Changes to a nanobody against a gammaproteobacterial thioesterase

The surface this nanobody covered was a stretch of beta strands rich in valine, with loops alongside and lysines and arginines around the edge. It belonged to our target, a thioesterase superfamily protein from Gammaproteobacteria. Every verdict on binding here came from a predicted interface, so structures and outcomes alike were computed rather than measured.

Here is the target: MTLPRDREPSLRILARPTDTNASGDIFGGWLMSWTDIAGSIVAFRRARGRIVTVAVKNFNFIQPVYVDDLVSFYAEVIKVGHTSLTVEVIVYAERNRAEDTCEQVASAHLVYVALDENRRPRPVPTTDN

And here is the starting nanobody: QLQLQESGPGLVKPSETLSLTCTVSGGPVLDTDYYWSWIRQPPGKGLEWIGHIFYLGVTLYNPSLENRVTISVDTSKNQFSLKLSSVTAADTAVYYCARGDLGYLSEDYFDYRGQGTLVTVSS

Co-folded model of the target and the binder:
């Protein structure tokens, strides 16, 4: 498969030896952490400010991530509540940096809450003003 | 049908800790679609939001209370709880536990709410 052609990723990260277990696989915690960061980028922009992660839904580990994989995170806001946002993140790994190899390695839905300066929930701004 | 029931002492002495429990029946407390909240109503005043607890254990508290409040979940008993430390007479109120839909997070709208329990802070 290939990376999405009509979108840019929120993040593109090279998997490094320091992030692996003994078998050469990237720890799931690493992948979950970067997935959250990727989702927070689009959530922050849509909320026009501070957000916090409050839930992770449907986190699927589909394929391993290996050292030297180029990992791309595609994040999209799929639902806007009153003070919350749901972001879908789809994660791909390119296995051979010299060749066009690509596998989906994960998917997740993350829920963020928009916060004001006092850490209280605030309305997510409308797109039309 | 989901039901929420508050329990705990109705009388608390000044400087002590107010402790309440909400027992959830008709559905699990650990559910990725919902969050759990405490609100209160002092005599003759409007509702005041105390805080929320979410699936990941993240808590959000009213800033006016955050130094004194702790909300927690006990999944083995299907309950969540409130502790409010260093209470004064100003903390006398009817306390409610509530459930919110994570798709519509709010400080003042909840899809289920308990009957409420009066807690009086007095010597």
């Amino acid at each position: 498969m290939t990376l999405p052609r009509d979108r840019e990723p929120s993040l593109r990260i090279l998997a490094r030896p320091t992030d692996t277990n003994a078998s050469g696989d990237i720890f799931g915690g690493w992948l979950m952490s970067w997935t959250d960061i990727a989702g927070s980028i689009v959530a922050f922009r849509r909320a026009r400010g501070r957000i916090v992660t409050v839930a992770v839904k449907n986190f699927n580990f589909i394929q391993p991530v290996y050292v030297d994989d180029l990992v791309s995170f595609y994040a999209e806001v799929i639902k806007v509540g009153h003070t919350s946002l749901t972001v879908e993140v789809i994660v791909y790994a390119e296995r051979n940096r010299a060749e066009d190899t690509c596998e989906q390695v994960a998917s997740a839905h993350l829920v963020y809450v928009a916060l004001d300066e006092n850490r209280r929930p605030r309305p997510v701004p409308t797109t039309d003003n | 049908q989901l039901q929420l029931q508050e329990s705990g002492p109705g009388l608390v002495k000044p400087s002590e800790t107010l402790s309440l429990t909400c027992t959830v029946s008709g559905g699990p407390v650990l559910d990725t679609d919902y969050y759990w909240s405490w609100i209160r109503q002092p005599p003759g005043k409007g509702l005041e939001w105390i805080g929320h607890i979410f699936y990941l254990g993240v808590t959000l508290y009213n800033p006016s209370l955050e130094n004194r409040v702790t909300i927690s979940v006990d999944t083995s008993k299907n309950q969540f709880s409130l502790k409010l430390s260093s209470v004064t007479a100003a903390d006398t109120a009817v306390y409610y536990c509530a459930r919110g839909d994570l798709g519509y997070l709010s400080e003042d709208y909840f899809d289920y709410r308990g009957q409420g329990t009066l807690v009086t802070v007095s010597s």

Numbering runs sequentially along each chain and follows no antibody scheme. In the starting model, the binder's CDR2 laid F54, L56 and L60 over a patch including target V54, V113 and L115. From CDR3, L102 and L105 made backbone hydrogen bonds to target S84 and T83. Salt bridges joined binder D33 to target K57, and binder E107 to target R120. A script chose the changes, making each variant from the running best.

1. We begin with L102I+G103Y, which was predicted to be harmless, with no clear gain. In CDR3, isoleucine kept leucine's contacts with target S84 and V111 and added V54. Where glycine had only grazed the target, tyrosine hydrogen-bonded to K57, leaned on K79 and paired backbones with H82. Binder Y55 also met target A55. The extra contacts did not explain the level outcome, and the starting design stayed the running best.

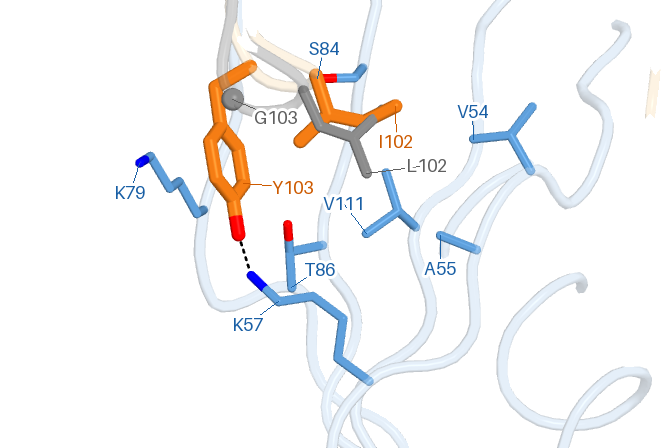
L102I+G103Y near target V54, K57, K79, S84 and V111, with old side chains gray, new ones orange and target residues blue. The close-ups each come from a single predicted structure, whose polar contacts are dashed; the text goes by what most predictions agree on, which may be fewer bonds.

2. With F54L+L105T, predicted affinity decreased. Binder F54 had rested on target V54 and V113, and L105 on V113 and P121. The variant could not be placed reliably and was dropped. Smaller side chains may have covered this nonpolar patch less well, but we cannot separate the two changes.

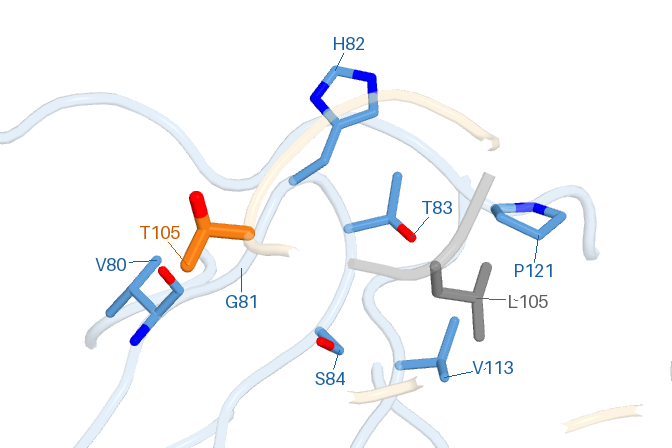
L105T near target T83, V113 and P121, with the variant laid onto the earlier design's pose.

3. V58I, in CDR2, was predicted to be harmful and was not kept. The valine had just brushed target V52, T53 and V54, and with isoleucine the binding geometry became uncertain. Perhaps there was little room against the strand for even one more carbon.

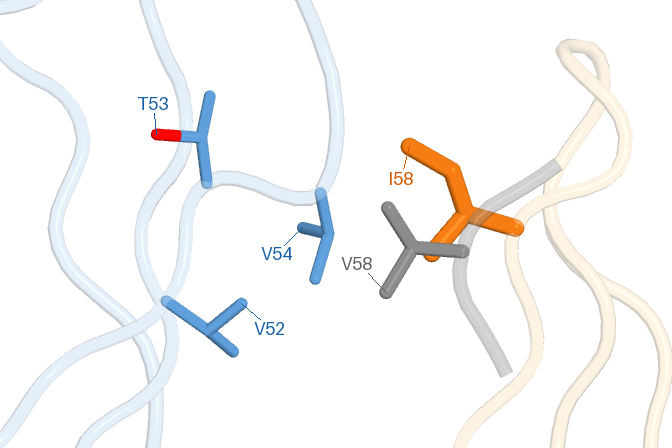
V58I beside target V52, T53 and V54.

4. D33P decreased predicted affinity and was set aside. This CDR1 aspartate had formed the salt bridge to target K57, and no dependable pose emerged without it. Proline both removes the charge and constrains the backbone, and either could have mattered.

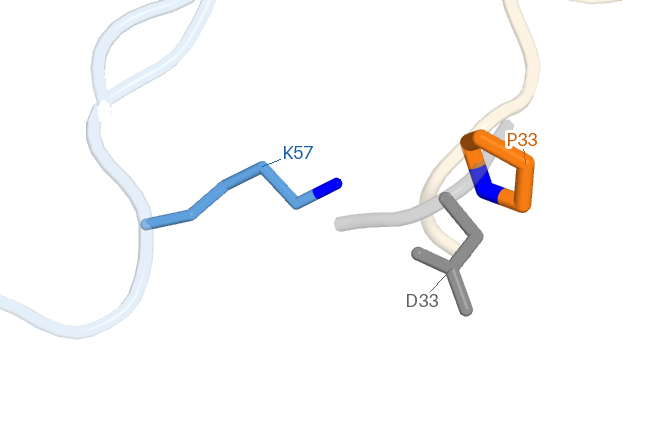
D33P beside target K57.

5. The pair D33Q+E107Q was predicted to be harmful, leaving the starting design in place. Neutral amides replaced the acids that had faced target K57 and R120, and the model settled on no clear arrangement. Charge pairing therefore seemed useful, though the share of each bridge remained unknown.

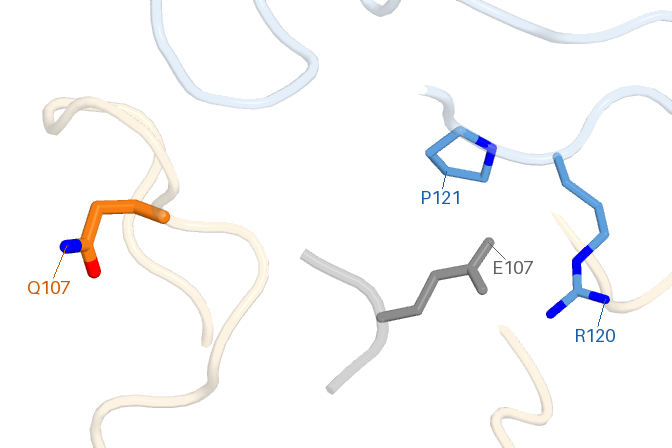
E107Q near target R120 and P121, with the variant superimposed on the earlier design's pose.

6. Predicted affinity increased with W36S, which became the running best. Neither tryptophan nor serine at this CDR1 position touched the target consistently. Elsewhere, binder G103 gained a backbone hydrogen bond with target H82, while framework P63 lost contact with target R120. Removing a bulky ring may have let the loops settle differently, an indirect effect.

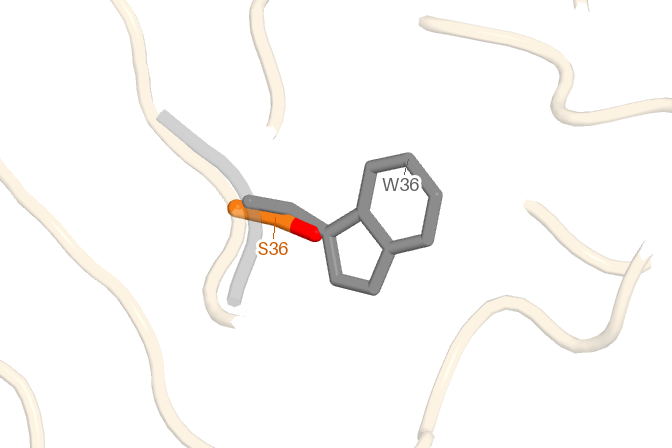
W36S, with no target residue close enough to be drawn.

7. Y55L, made with S36 now in place, was predicted to be harmful and was discarded. The CDR2 tyrosine had lain against target A55, whereas leucine only skimmed V54, A55 and V56. A broad, flat ring probably covered the small alanine better than a branched chain could.

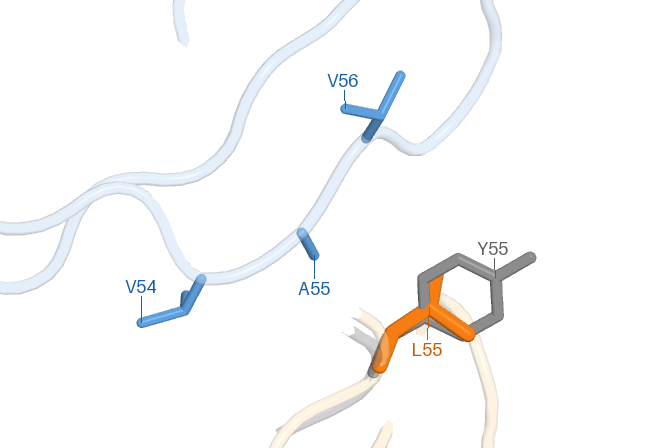
Y55L beside target V54, A55 and V56.

8. With F54S, predicted affinity decreased sharply. Serine put a small hydroxyl group where the CDR2 ring had covered target V54 and V113, and no trustworthy pose remained. Like the earlier leucine variant, this suggested that those valines favored a large nonpolar partner. F54 stayed.

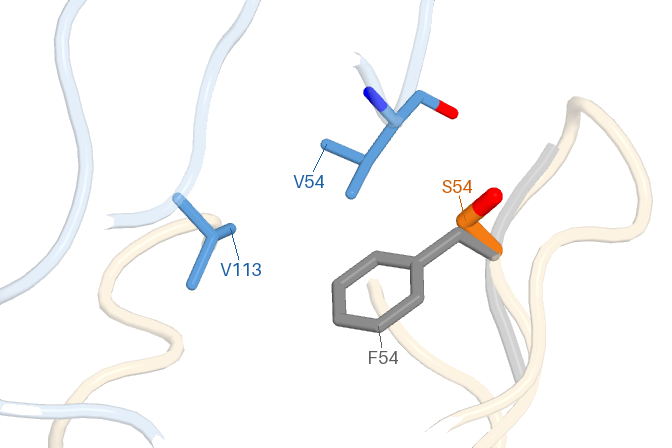
F54S near target V54 and V113, with the variant laid onto the earlier design's pose.

9. T32Y was predicted to be very harmful and went no further. In CDR1, threonine had sat against target K57, next to the salt bridge from binder D33. The tyrosine variant had no reliable placement, so crowding by the larger ring is only a plausible explanation.

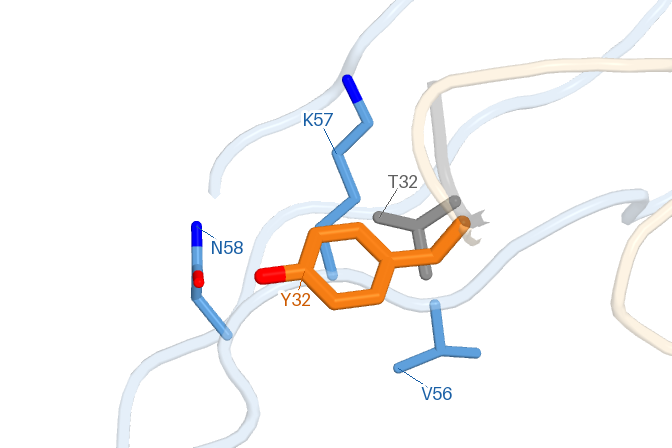
T32Y beside target V56, K57 and N58.

10. L102H decreased predicted affinity, so leucine was retained. It had touched target V111 and made a backbone hydrogen bond to S84. Histidine held no lasting contact, and the binder adopted a different pose. Since isoleucine had been tolerated in the first variant, this CDR3 site seemed to prefer an aliphatic chain to a polar ring.

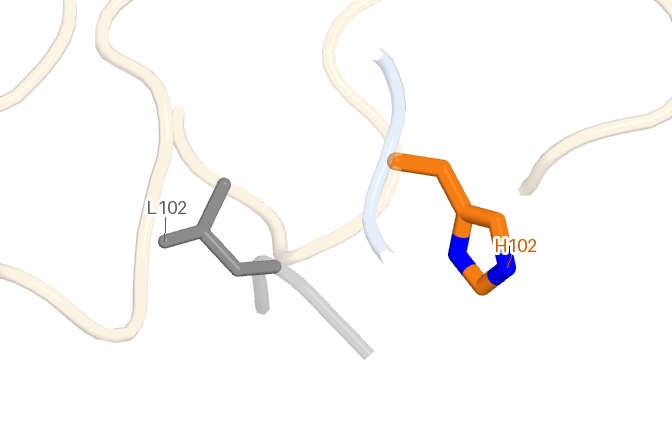
L102H, with the old binder laid onto the new pose and no target residue near enough to be drawn.

11. Next came F54E, predicted to be strongly harmful. The ring that had covered target V54 and V113 gave way to a carboxylate, and the complex could not be modelled with confidence. Burying a charge against valines is costly, which would fit the apparent need for a large hydrophobic group here. The running best stood.

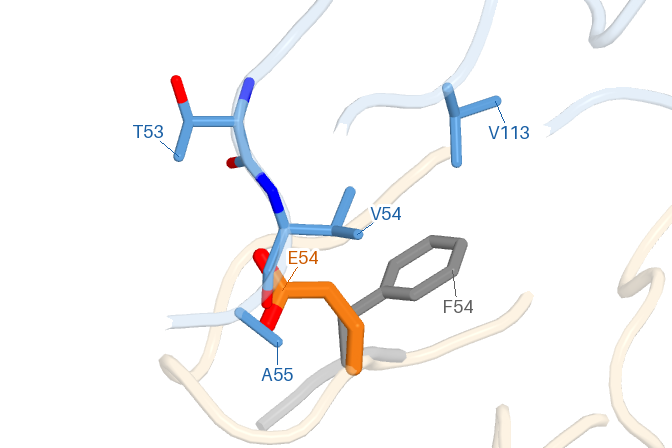
F54E near target T53, V54, A55 and V113, with the variant placed on the earlier design's pose.

12. Predicted affinity decreased greatly with V58L, and valine was kept. In the running best, this CDR2 residue nestled against target V52, while leucine yielded no convincing pose. Both larger hydrophobic replacements had now lost ground, pointing to a limit on size.

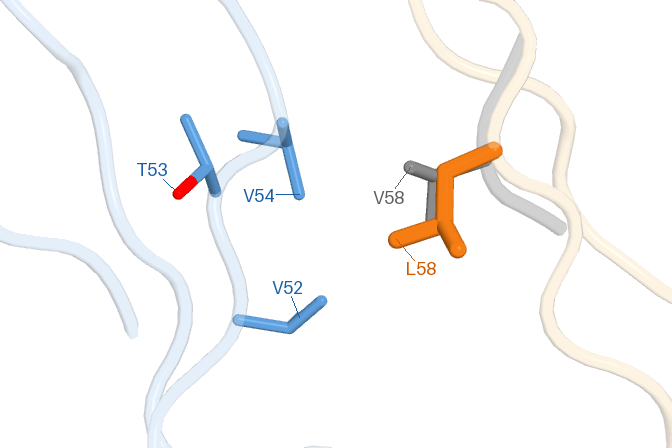
V58L beside target V52, T53 and V54.

13. T32I was predicted to be very harmful and was dropped. Isoleucine kept the branching of the threonine that had touched target K57, but added bulk and lost the hydroxyl. Its own contacts were unresolved. Taken with tyrosine, it suggested that larger side chains fitted poorly here.

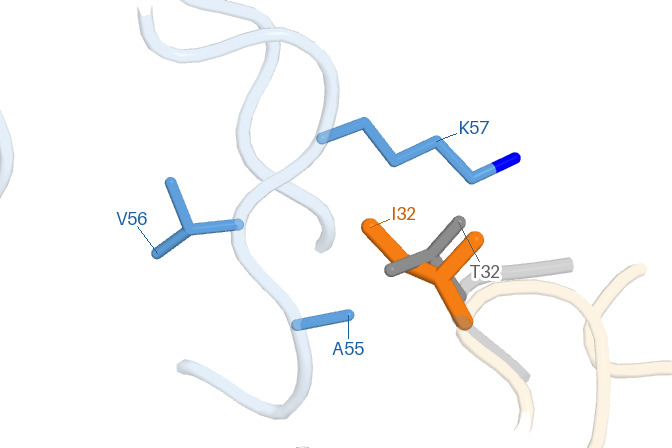
T32I beside target A55, V56 and K57.

14. L60E brought a large decrease in predicted affinity and was rejected. The CDR2 leucine had fitted against target L115 and P121, and glutamate left the pose in doubt. Although target arginines lay nearby, the direct partners were nonpolar and probably offered an acid little compensation for leaving water.

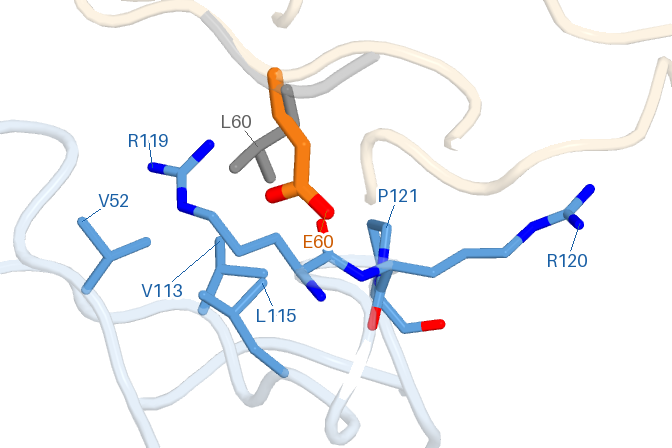
L60E near target L115, R119, R120 and P121, with the variant laid onto the earlier design's pose.

15. T32P+Y55F was predicted to be helpful, and both changes joined the running best. Proline kept threonine's contact with target K57, and phenylalanine kept tyrosine's with A55, so the contacts did not explain the gain. Compact proline may have steadied CDR1 without crowding, while phenylalanine preserved the CDR2 ring, but neither can be credited alone.

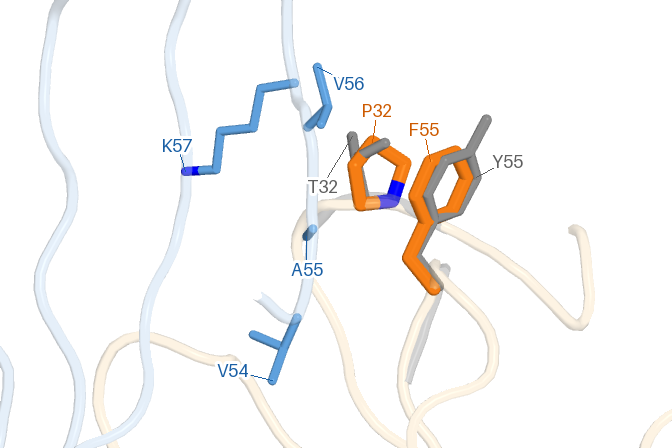
T32P+Y55F beside target V54, A55, V56 and K57.

16. With G103E, predicted affinity increased greatly, and the change was kept. Glutamate preserved glycine's backbone hydrogen bond with target H82 and added a salt bridge to K79, while binder P63 regained contact with target R120. Tyrosine at this CDR3 position, paired with L102I, had reached K79 without a net benefit, so the complementary charge was the likely advantage.

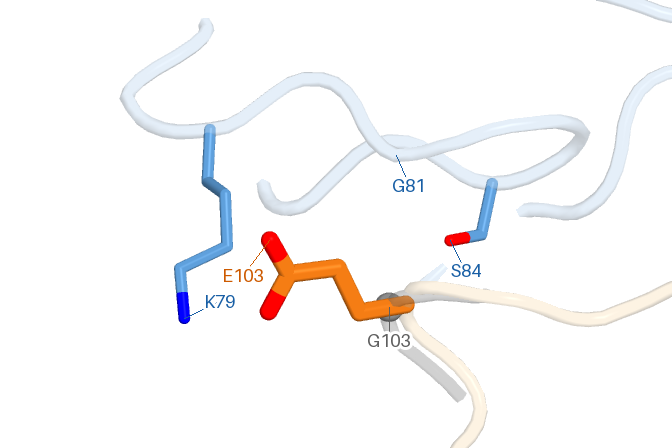
G103E beside target K79, G81 and S84.

The best design overall thus carried T32P+W36S+Y55F+G103E. Its predicted affinity was far higher than at the start, and its interface was modelled with confidence.

Here is its sequence: QLQLQESGPGLVKPSETLSLTCTVSGGPVLDPDYYSSWIRQPPGKGLEWIGHIFFLGVTLYNPSLENRVTISVDTSKNQFSLKLSSVTAADTAVYYCARGDLEYLSEDYFDYRGQGTLVTVSS

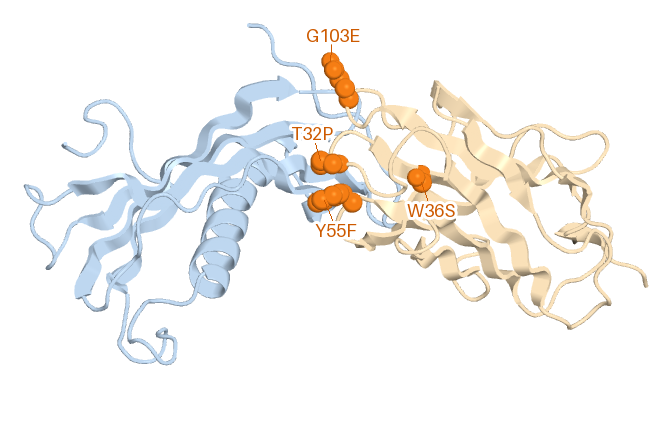
The whole final complex, with the target pale blue, the binder pale orange and the side chains of T32P+W36S+Y55F+G103E as orange spheres.

So what did this target want from a binder? The predictions favored a hydrophobic center with acids around it. In CDR2, that meant phenylalanine at 54 over target V54 and V113, an aromatic ring at 55 on A55, leucine at 56 along the strand, a small valine at 58 against V52, and leucine at 60 on L115 and P121. In CDR3, aliphatic residues at 102 and 105 covered target V111 and V113 while their backbones bonded to S84 and T83. Around them, binder D33, E103 and E107 met target K57, K79 and R120.

The predictions also favored a compact residue at binder position 32 and, away from the contacts, serine over tryptophan at 36. They argued against extra bulk at 32 or 58, polar or charged replacements at 54, 60 or 102, and giving up the acids that faced the target's positive rim.